# Antibody variants against a bacterial ArsR-type helix-turn-helix protein

The starting design is an antibody Fv that sits against a largely helical surface of a bacterial HTH arsR-type domain-containing protein, making most of its contacts through the heavy chain. Every structure and outcome described here is computed, not measured.

Target sequence: MPPRTYHHPDTDEIAIPRVLFALSEPLRLNMVRMLAEQGETDSIDLGPELPRSTLTHHTSLLRESGVVFVRAEGRKCMIRLREDDLEARFPGLLGTVLTGYESAADDRGEADA

Starting design: VH: QVQLQQSGPRLVRPSQTLSLTCAISGDSIDISLYAWSWIRQSPSRGLEWLGRTSPFRSGRNDYAVSVKSRITVNPDTSRNQFTLQLNSVTPEDTALYYCARERKQVHVIDIWGQGTLVTVSS VL: QSALTQPASVSGSPGQSITISCTGTSSDIGGNNYVSWYQQHPDKAPKVLLYEVSTRPSGVSSRFSGSKSGNTASLTISGLQAEDQADYHCSSVDSSGRFVFGGGTKLTVL

Folding the sequences together gives this model.
Amino acid sequence: MPPRTYHHPDTDEIAIPRVLFALSEPLRLNMVRMLAEQGETDSIDLGPELPRSTLTHHTSLLRESGVVFVRAEGRKCMIRLREDDLEARFPGLLGTVLTGYESAADDRGEADA
Amino acid sequence: QVQLQQSGPRLVRPSQTLSLTCAISGDSIDISLYAWSWIRQSPSRGLEWLGRTSPFRSGRNDYAVSVKSRITVNPDTSRNQFTLQLNSVTPEDTALYYCARERKQVHVIDIWGQGTLVTVSS
Amino acid sequence: QSALTQPASVSGSPGQSITISCTGTSSDIGGNNYVSWYQQHPDKAPKVLLYEVSTRPSGVSSRFSGSKSGNTASLTISGLQAEDQADYHCSSVDSSGRFVFGGGTKLTVL
């Protein structure tokens, strides 16, 4: 069996409609916010209350859009923001989105799934 | 181009409060990817991280253990600046003070101010 | 005292490679990959060279490279040039996310 690997778009393949779709879901925005605060994080800790299939669905959307990078570390699936790549492609986008999300999340108390 | 501009007095008497201001241009202080910190440099201790403010809605400040009883770092989002207040200074607080931007995800200080030499003496 | 240990000075001739070490503990360098290196010329603010052990920001020469093993991180400068003469500082974070710095290394280009 080949080792587990994850497909990621190259930086020049990252497209704005894909990124905007990946960030359109409050659950995925919260995952991105957590990554921005904590740095590289085990995928389980991004959604500890989520079914595994739901977690994988959302993290795959983030990965395929180029918003996050995913690597295997033993039995863990480690996730981080592709912050430099997103900034190179879309200067200021990630910061503006997260600042907007955090304002809305504070208005509701805390982010819901 | 993001730039940090420092201001504040360069001479402070012992037991007084050292106050410095850092103005941010080219970006907003409330961008959630960044934290804003103060670092000082002296010949005897080298670079020494003092503390940060993280401008998230509920805000979080972290301080070095060595100064946590005397330090406050305050953001001022309306003026796009942040301040250092260090109480009860002694001559041991004489140093070159920098304000700085941290990238939270990767724990790096990626933008530094030019520094302000503060002398604490009678 | 600095939390991380660096040699006080290193020297090399133009064109050579040199390595600067930065030793901490399992609570900082050994506990995470948030090791950064900064270059500081006289009377100037530090400038980031590397973060996350080995990642170069845009605009930093590929002559600068980094690695880590256990509690020791290393900065390697290849093809040494006169303008590399400066102070070099390493940093890490402790388990609470507070920055800790090395004492600095003065590099002399002979």

Antibody residues carry H: for the heavy chain or L: for the light chain, and residues without a prefix belong to the target. Numbering runs sequentially along each chain and follows no antibody scheme.

CDR-H1 lies along a target helix, with H:L33 against L94 and L98 and H:I31 against G95. The backbone of H:D30 hydrogen-bonds to T99, and H:S32 bonds to E102. In CDR-H2, H:F56 rests on R33 and E102, while H:R57 forms a salt bridge with D106.

CDR-H3 brings positive charge to an acidic surface, pairing H:R103 with E83 and D84, and H:K104 with E37. Beside them, H:Q105 lies over G39 and L81 and hydrogen-bonds to E83 and the L81 backbone. The light chain adds a hydrogen bond from L:Y51 to D84 and a salt bridge from L:E52 to R80.

## 1. L:E52->W

The calculation strongly disfavors L:E52->W. The CDR-L2 glutamate pairs with R80 on a target strand, and tryptophan replaces it with a large neutral ring. The candidate cannot be placed reliably on the target, so its contacts are unknown. The ring may be hard to accommodate here, but its bulk cannot be separated from the loss of charge. The start remains the working design.

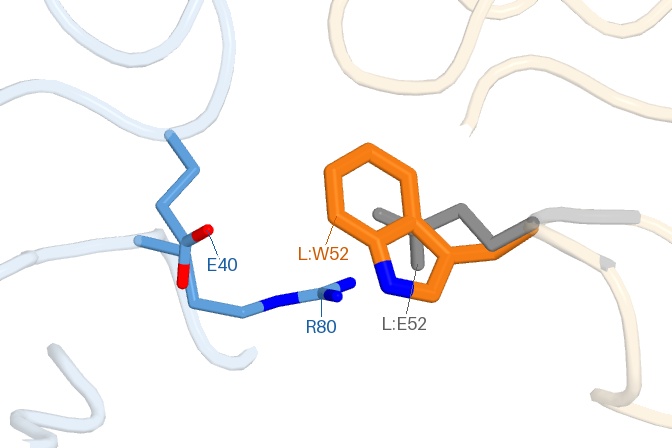
L:E52->W is laid onto the earlier design's pose near E40 and R80, with the old side chain gray, the new one orange and target residues blue. These views use one predicted model apiece and draw its polar contacts as dashes; the text goes by what most predictions agree on, which may be fewer bonds.

## 2. H:F56->T

H:F56->T is strongly favored and becomes part of the working design. Phenylalanine lies against R33 and E102, whereas threonine hydrogen-bonds to E37. A small hydroxyl-bearing side chain plausibly suits these charged surroundings better than an aromatic ring. The gain comes even though H:K104 loses its close packing with E37.

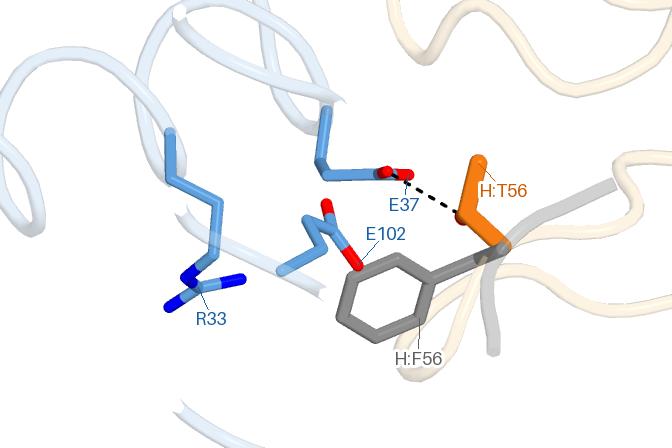
H:F56->T is shown with target residues R33, E37 and E102.

## 3. H:S32->G + H:L33->P

The pair H:S32->G + H:L33->P is heavily disfavored and is dropped. In the working design, H:S32 only grazes the target, while H:L33 makes hydrophobic contact with L94 and L98. No dependable binding geometry emerges for the candidate. Proline removes the leucine side chain and glycine loosens the adjacent backbone, so either lost packing or a reshaped CDR-H1 could be responsible.

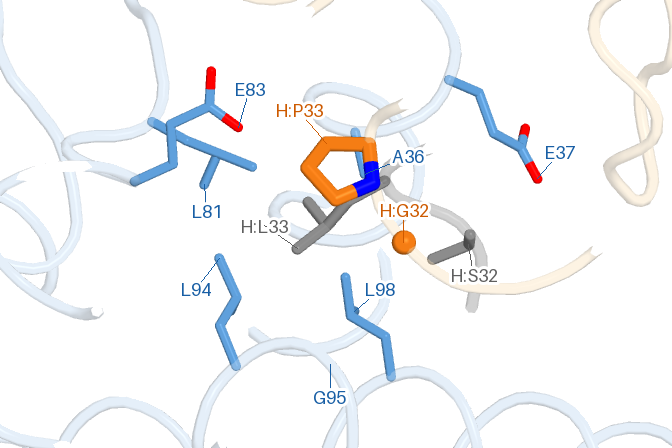
H:S32->G + H:L33->P is shown with target residues including A36, L94, G95 and L98.

## 4. H:S32->P + H:Q105->S

The calculation favors H:S32->P + H:Q105->S, and both edits carry forward. Proline turns a glancing contact into packing against L98 and T99, and may also stiffen CDR-H1. In CDR-H3, glutamine reaches across G39, R80 and L81. The shorter serine instead settles against A36, with a hydrogen bond between their backbones and another to E83.

The surroundings adjust too. H:L33 trades L98 for G95, H:K104 lies against E37 again, and L:Y34 bonds to the E40 backbone. The salt bridge from L:E52 to R80 disappears, so this arrangement apparently does not need it. Neither edit can be credited alone.

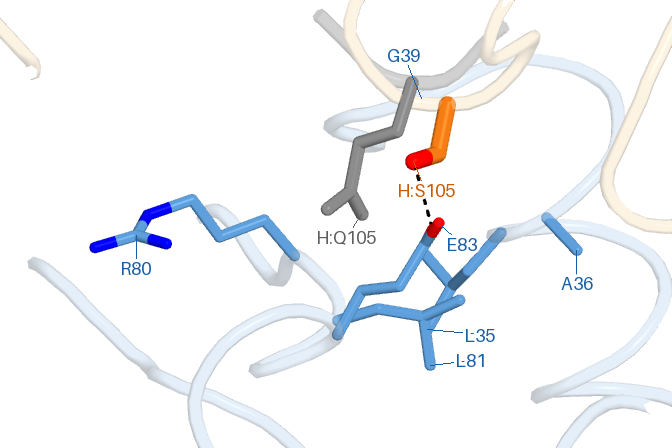
H:Q105->S is shown with target residues L35, A36, G39, R80, L81 and E83.

## 5. H:R57->N

H:R57->N is neither favored nor disfavored, and the working design keeps arginine. That CDR-H2 side chain lies against D106 and forms salt bridges with D106 and D112, while asparagine finds no lasting partner. Elsewhere, H:L33 regains L98 and H:T56 recovers its bond to E37. These gains may compensate, or the salt bridges may be worth little, as is common for ion pairs exposed to water.

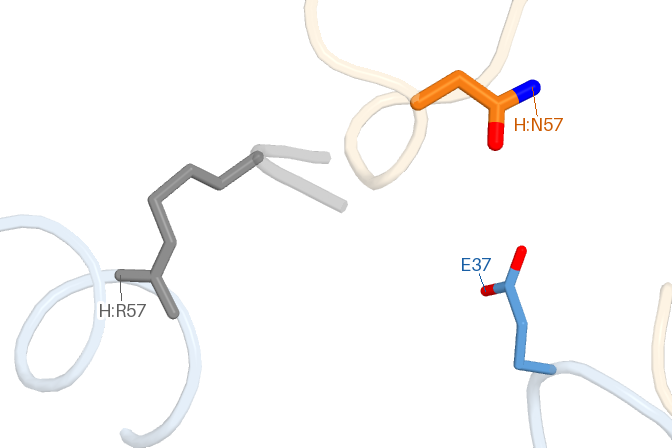
H:R57->N is shown with target E37, with the old binder laid onto the new pose.

## 6. H:L33->N

With H:L33->N, the candidate is strongly disfavored, so leucine stays. It sits against L94 and G95 on the target helix, whereas asparagine only brushes these residues and others nearby. A new contact between H:I31 and G95 does not make up the difference. Because the two side chains are similar in size, this single edit suggests that the patch needs a nonpolar partner.

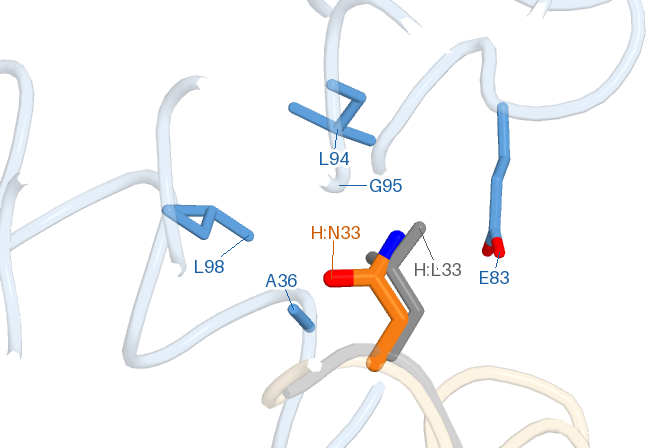
H:L33->N is shown with target residues A36, E83, L94, G95 and L98.

## 7. H:G59->L + H:R103->T

H:G59->L + H:R103->T is disfavored by a wide margin, and neither edit is kept. Threonine has neither the reach nor the charge to replace arginine's salt bridges with E83 and D84, and it merely skims E83. In CDR-H2, glycine's faint contact with E37 gives way to a leucine that engages nothing consistently. H:R57 also loses its salt bridge with D106 and comes near the like-charged R33. Poorer charge pairing is a likely cause, though either edit could contribute.

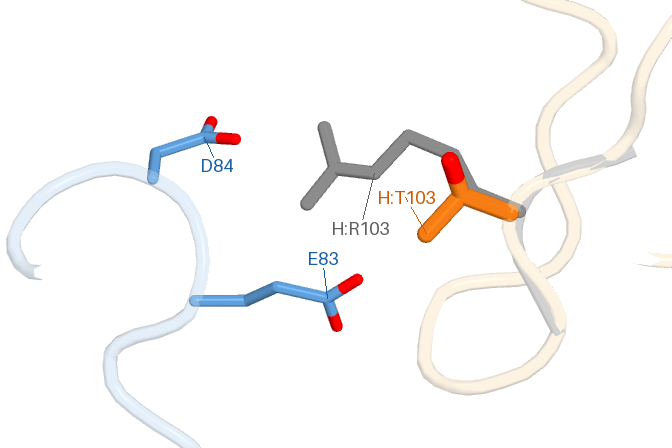
H:R103->T is shown with target residues E83 and D84.

## 8. H:R103->W + L:E52->Q

The calculation strongly disfavors H:R103->W + L:E52->Q, leaving the working design unchanged. Tryptophan lies against E83 and hydrogen-bonds to it, but cannot form arginine's salt bridges. On the light chain, glutamine gives up what is by now only a slight contact with R80. A new bond from H:S58 to E37 does not rescue the candidate. The likelier reading is that the acidic pair needs a positive charge, although the arginine edit is not isolated.

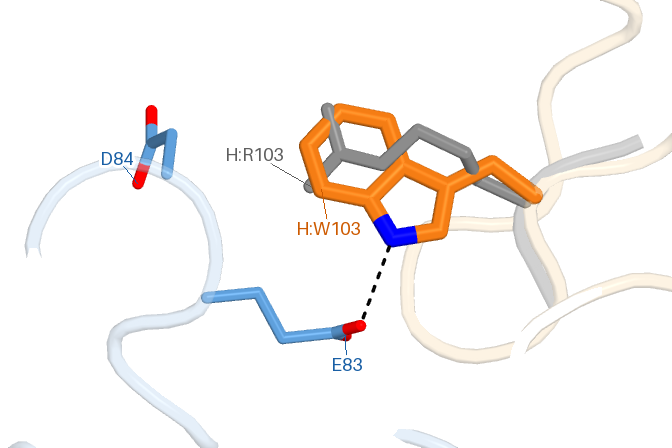
H:R103->W is shown beside target residues E83 and D84.

## 9. H:E102->I + L:G97->K

Together, H:E102->I + L:G97->K are favored and enter the working design. Neither glutamate nor isoleucine at H:102 holds a contact with the target, and the new CDR-L3 lysine only grazes Q38, where glycine has no stable contact. The clearer changes lie elsewhere: H:T56 bonds to E37, and H:H107 to the Q38 backbone.

The edited residues' own contacts do not explain the gain. Both edits make the antibody more positive, which may suit this acidic site, and they may also help position CDR-H3.

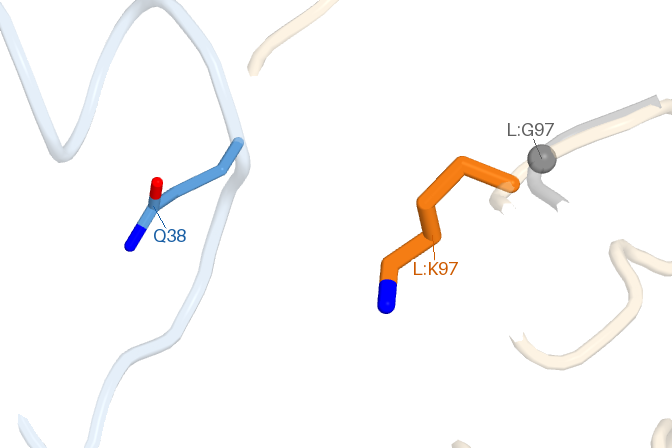
L:G97->K is shown with target residue Q38.

## 10. H:K104->L

The calculation is essentially indifferent to H:K104->L, and lysine is retained. Leucine preserves the packing against E37 while giving up the salt bridge. This suggests that the aliphatic part of lysine does enough at this CDR-H3 position, and that not every acidic target residue needs an opposing charge.

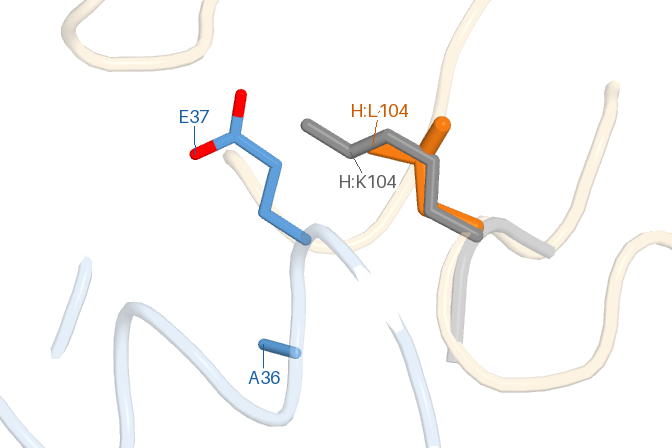
H:K104->L is shown with target residues A36 and E37.

## 11. H:T56->F + H:S105->T

H:T56->F + H:S105->T is sharply disfavored and set aside. The restored phenylalanine rests on T99 and E102, giving up the hydrogen bond to E37. Threonine at H:105 still meets A36 and bonds to E83, but the backbone bond to A36 is gone, as is the bond from H:H107 to Q38.

Candidate 2 already points to a cost for phenylalanine. Threonine's extra methyl group may also hinder the close approach of CDR-H3, but this pair cannot establish that.

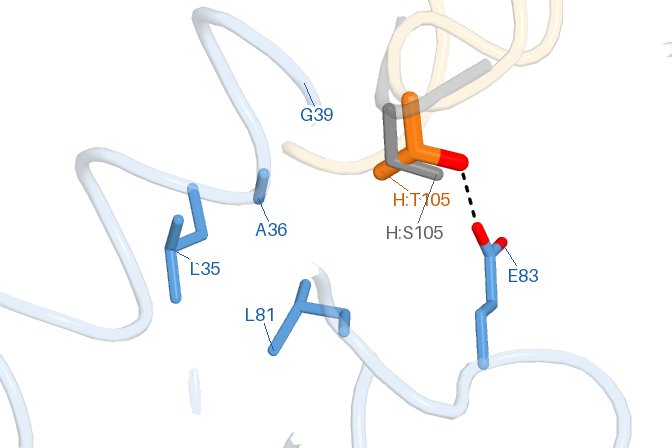
H:S105->T is shown with target residues L35, A36, G39, L81 and E83.

## 12. H:G59->R + H:R103->N

The candidate carrying H:G59->R + H:R103->N is strongly disfavored and goes no further. Its placement is too uncertain for new contacts to be read. Asparagine removes the charge that pairs with E83 and D84, while arginine replaces a glycine lying near E37. Net charge is unchanged, which suggests that the location of the charge matters. Losing glycine's backbone freedom in CDR-H2 could also be costly.

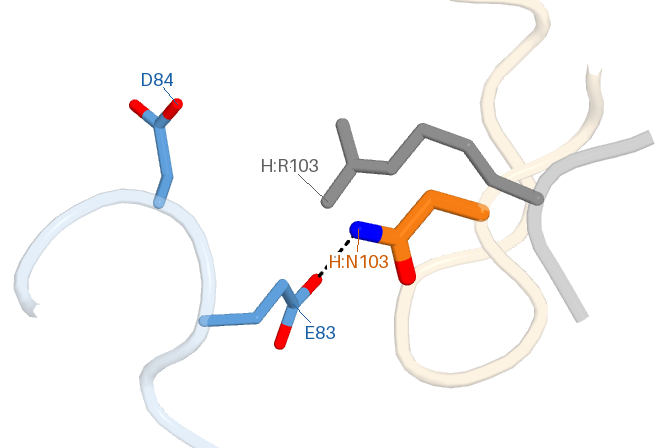
H:R103->N is shown with target residues E83 and D84.

## 13. H:P32->S + H:K104->V

The calculation heavily disfavors H:P32->S + H:K104->V, so both edits are discarded. Proline fits against L98, T99 and E102, whereas serine makes only light contact with L98 and T99. Valine still lies against E37, without a salt bridge. The bonds from H:H107 and L:Y34 to the target backbone both disappear.

Since leucine is tolerated at H:104, lost charge alone is an unlikely explanation. Suspicion falls on the loss of proline, although the shorter, beta-branched valine may disturb CDR-H3 in a way leucine does not.

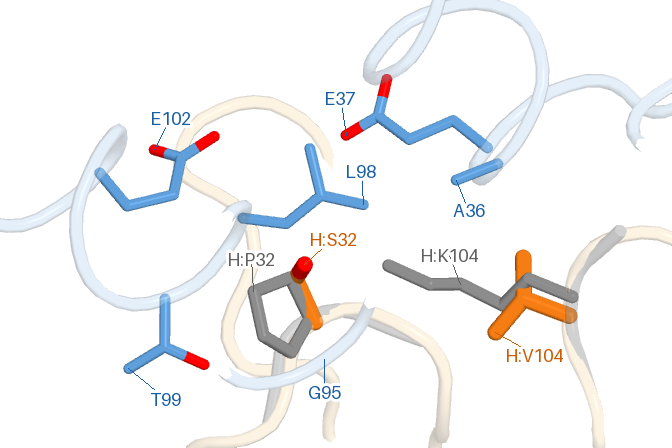
H:P32->S + H:K104->V is shown with target residues including E37, L98, T99 and E102.

## 14. H:R57->Y + L:E52->G

H:R57->Y + L:E52->G is disfavored, and the working design stands. Tyrosine keeps neither arginine's pairing with D106 nor its hydrogen bond to the E110 backbone. Glycine loses the marginal contact with R80, and H:H107 releases Q38. Asparagine at H:57 also loses its target contacts without an evident penalty, so the cost here may come from tyrosine's bulk, a more flexible CDR-L2 or the changed surroundings.

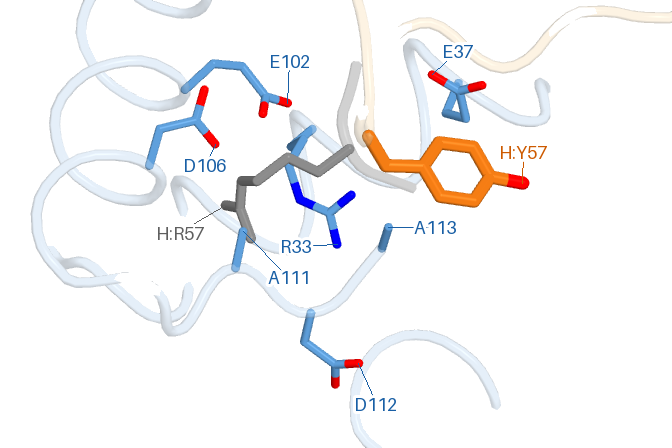
H:R57->Y is shown with target residues including R33, E37, E102, D106 and D112.

## 15. H:S105->H + L:Y34->H

The calculation disfavors H:S105->H + L:Y34->H by a large margin, and neither edit is adopted. Histidine at H:105 contacts A36, L81 and E83 and keeps a hydrogen bond to E83, but lacks serine's backbone bond to A36. In CDR-L1, histidine is shorter than tyrosine and loses the bond to the E40 backbone. The bonds from H:T56 to E37 and H:H107 to Q38 go too. CDR-H1 gains packing, but apparently too little to offset this disrupted network.

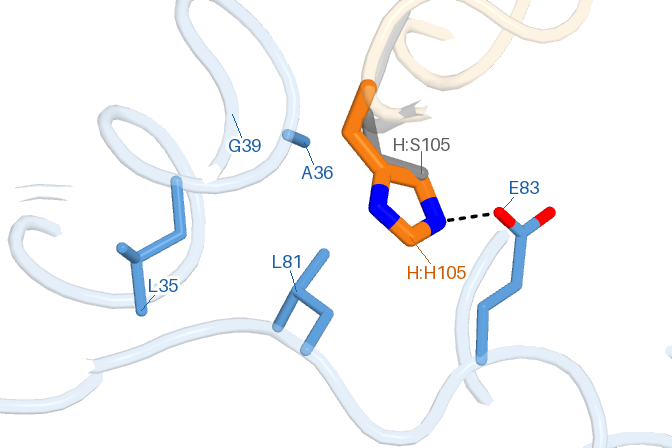
H:S105->H is shown with target residues L35, A36, G39, L81 and E83.

## The final design

The best design overall is candidate 9, which is strongly favored over the start and has a confidently predicted interface. It carries H:S32->P + H:F56->T + H:E102->I + H:Q105->S + L:G97->K.

Final sequence: VH: QVQLQQSGPRLVRPSQTLSLTCAISGDSIDIPLYAWSWIRQSPSRGLEWLGRTSPTRSGRNDYAVSVKSRITVNPDTSRNQFTLQLNSVTPEDTALYYCARIRKSVHVIDIWGQGTLVTVSS VL: QSALTQPASVSGSPGQSITISCTGTSSDIGGNNYVSWYQQHPDKAPKVLLYEVSTRPSGVSSRFSGSKSGNTASLTISGLQAEDQADYHCSSVDSSKRFVFGGGTKLTVL

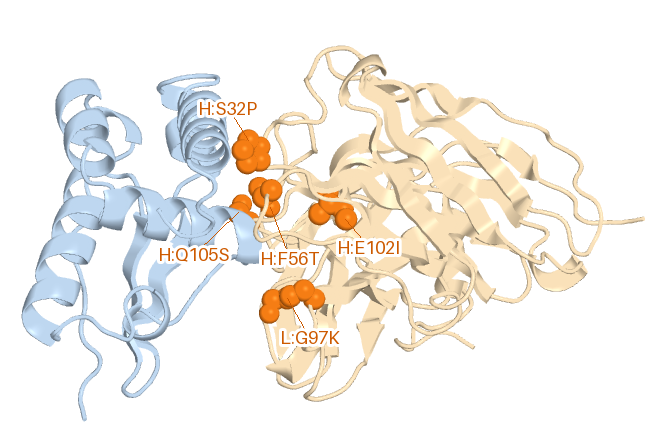
The whole final complex is shown with the target pale blue, the binder pale orange and the side chains that differ from the start as orange spheres.

## What this target wants from a binder

Along the target helix from L94 to E102, the predictions favor nonpolar side chains. Leucine at H:33 has direct support from a single edit, while the case for proline at H:32 comes from paired edits. Opposite E83 and D84, they favor arginine at H:103. Every candidate replacing it is strongly disfavored, although each also carries another edit.

From A36 to E40, where a helix runs into a loop, the predictions favor hydrogen bonds, many to the target backbone. The small polar residues H:T56 and H:S105 supply them alongside H:H107 and L:Y34, with only the threonine tested in isolation. A more positive binder, obtained through H:I102 and L:K97 together, is also favored. Yet some salt bridges appear optional, since asparagine at H:57 or leucine at H:104 leaves predicted binding about the same.

The predictions argue most directly against asparagine at H:33, phenylalanine at H:56 and tryptophan at L:52. With less certainty, they also discourage a neutral residue at H:103, a side chain larger than serine at H:105, and extra packing gained at the expense of hydrogen bonds to the target backbone.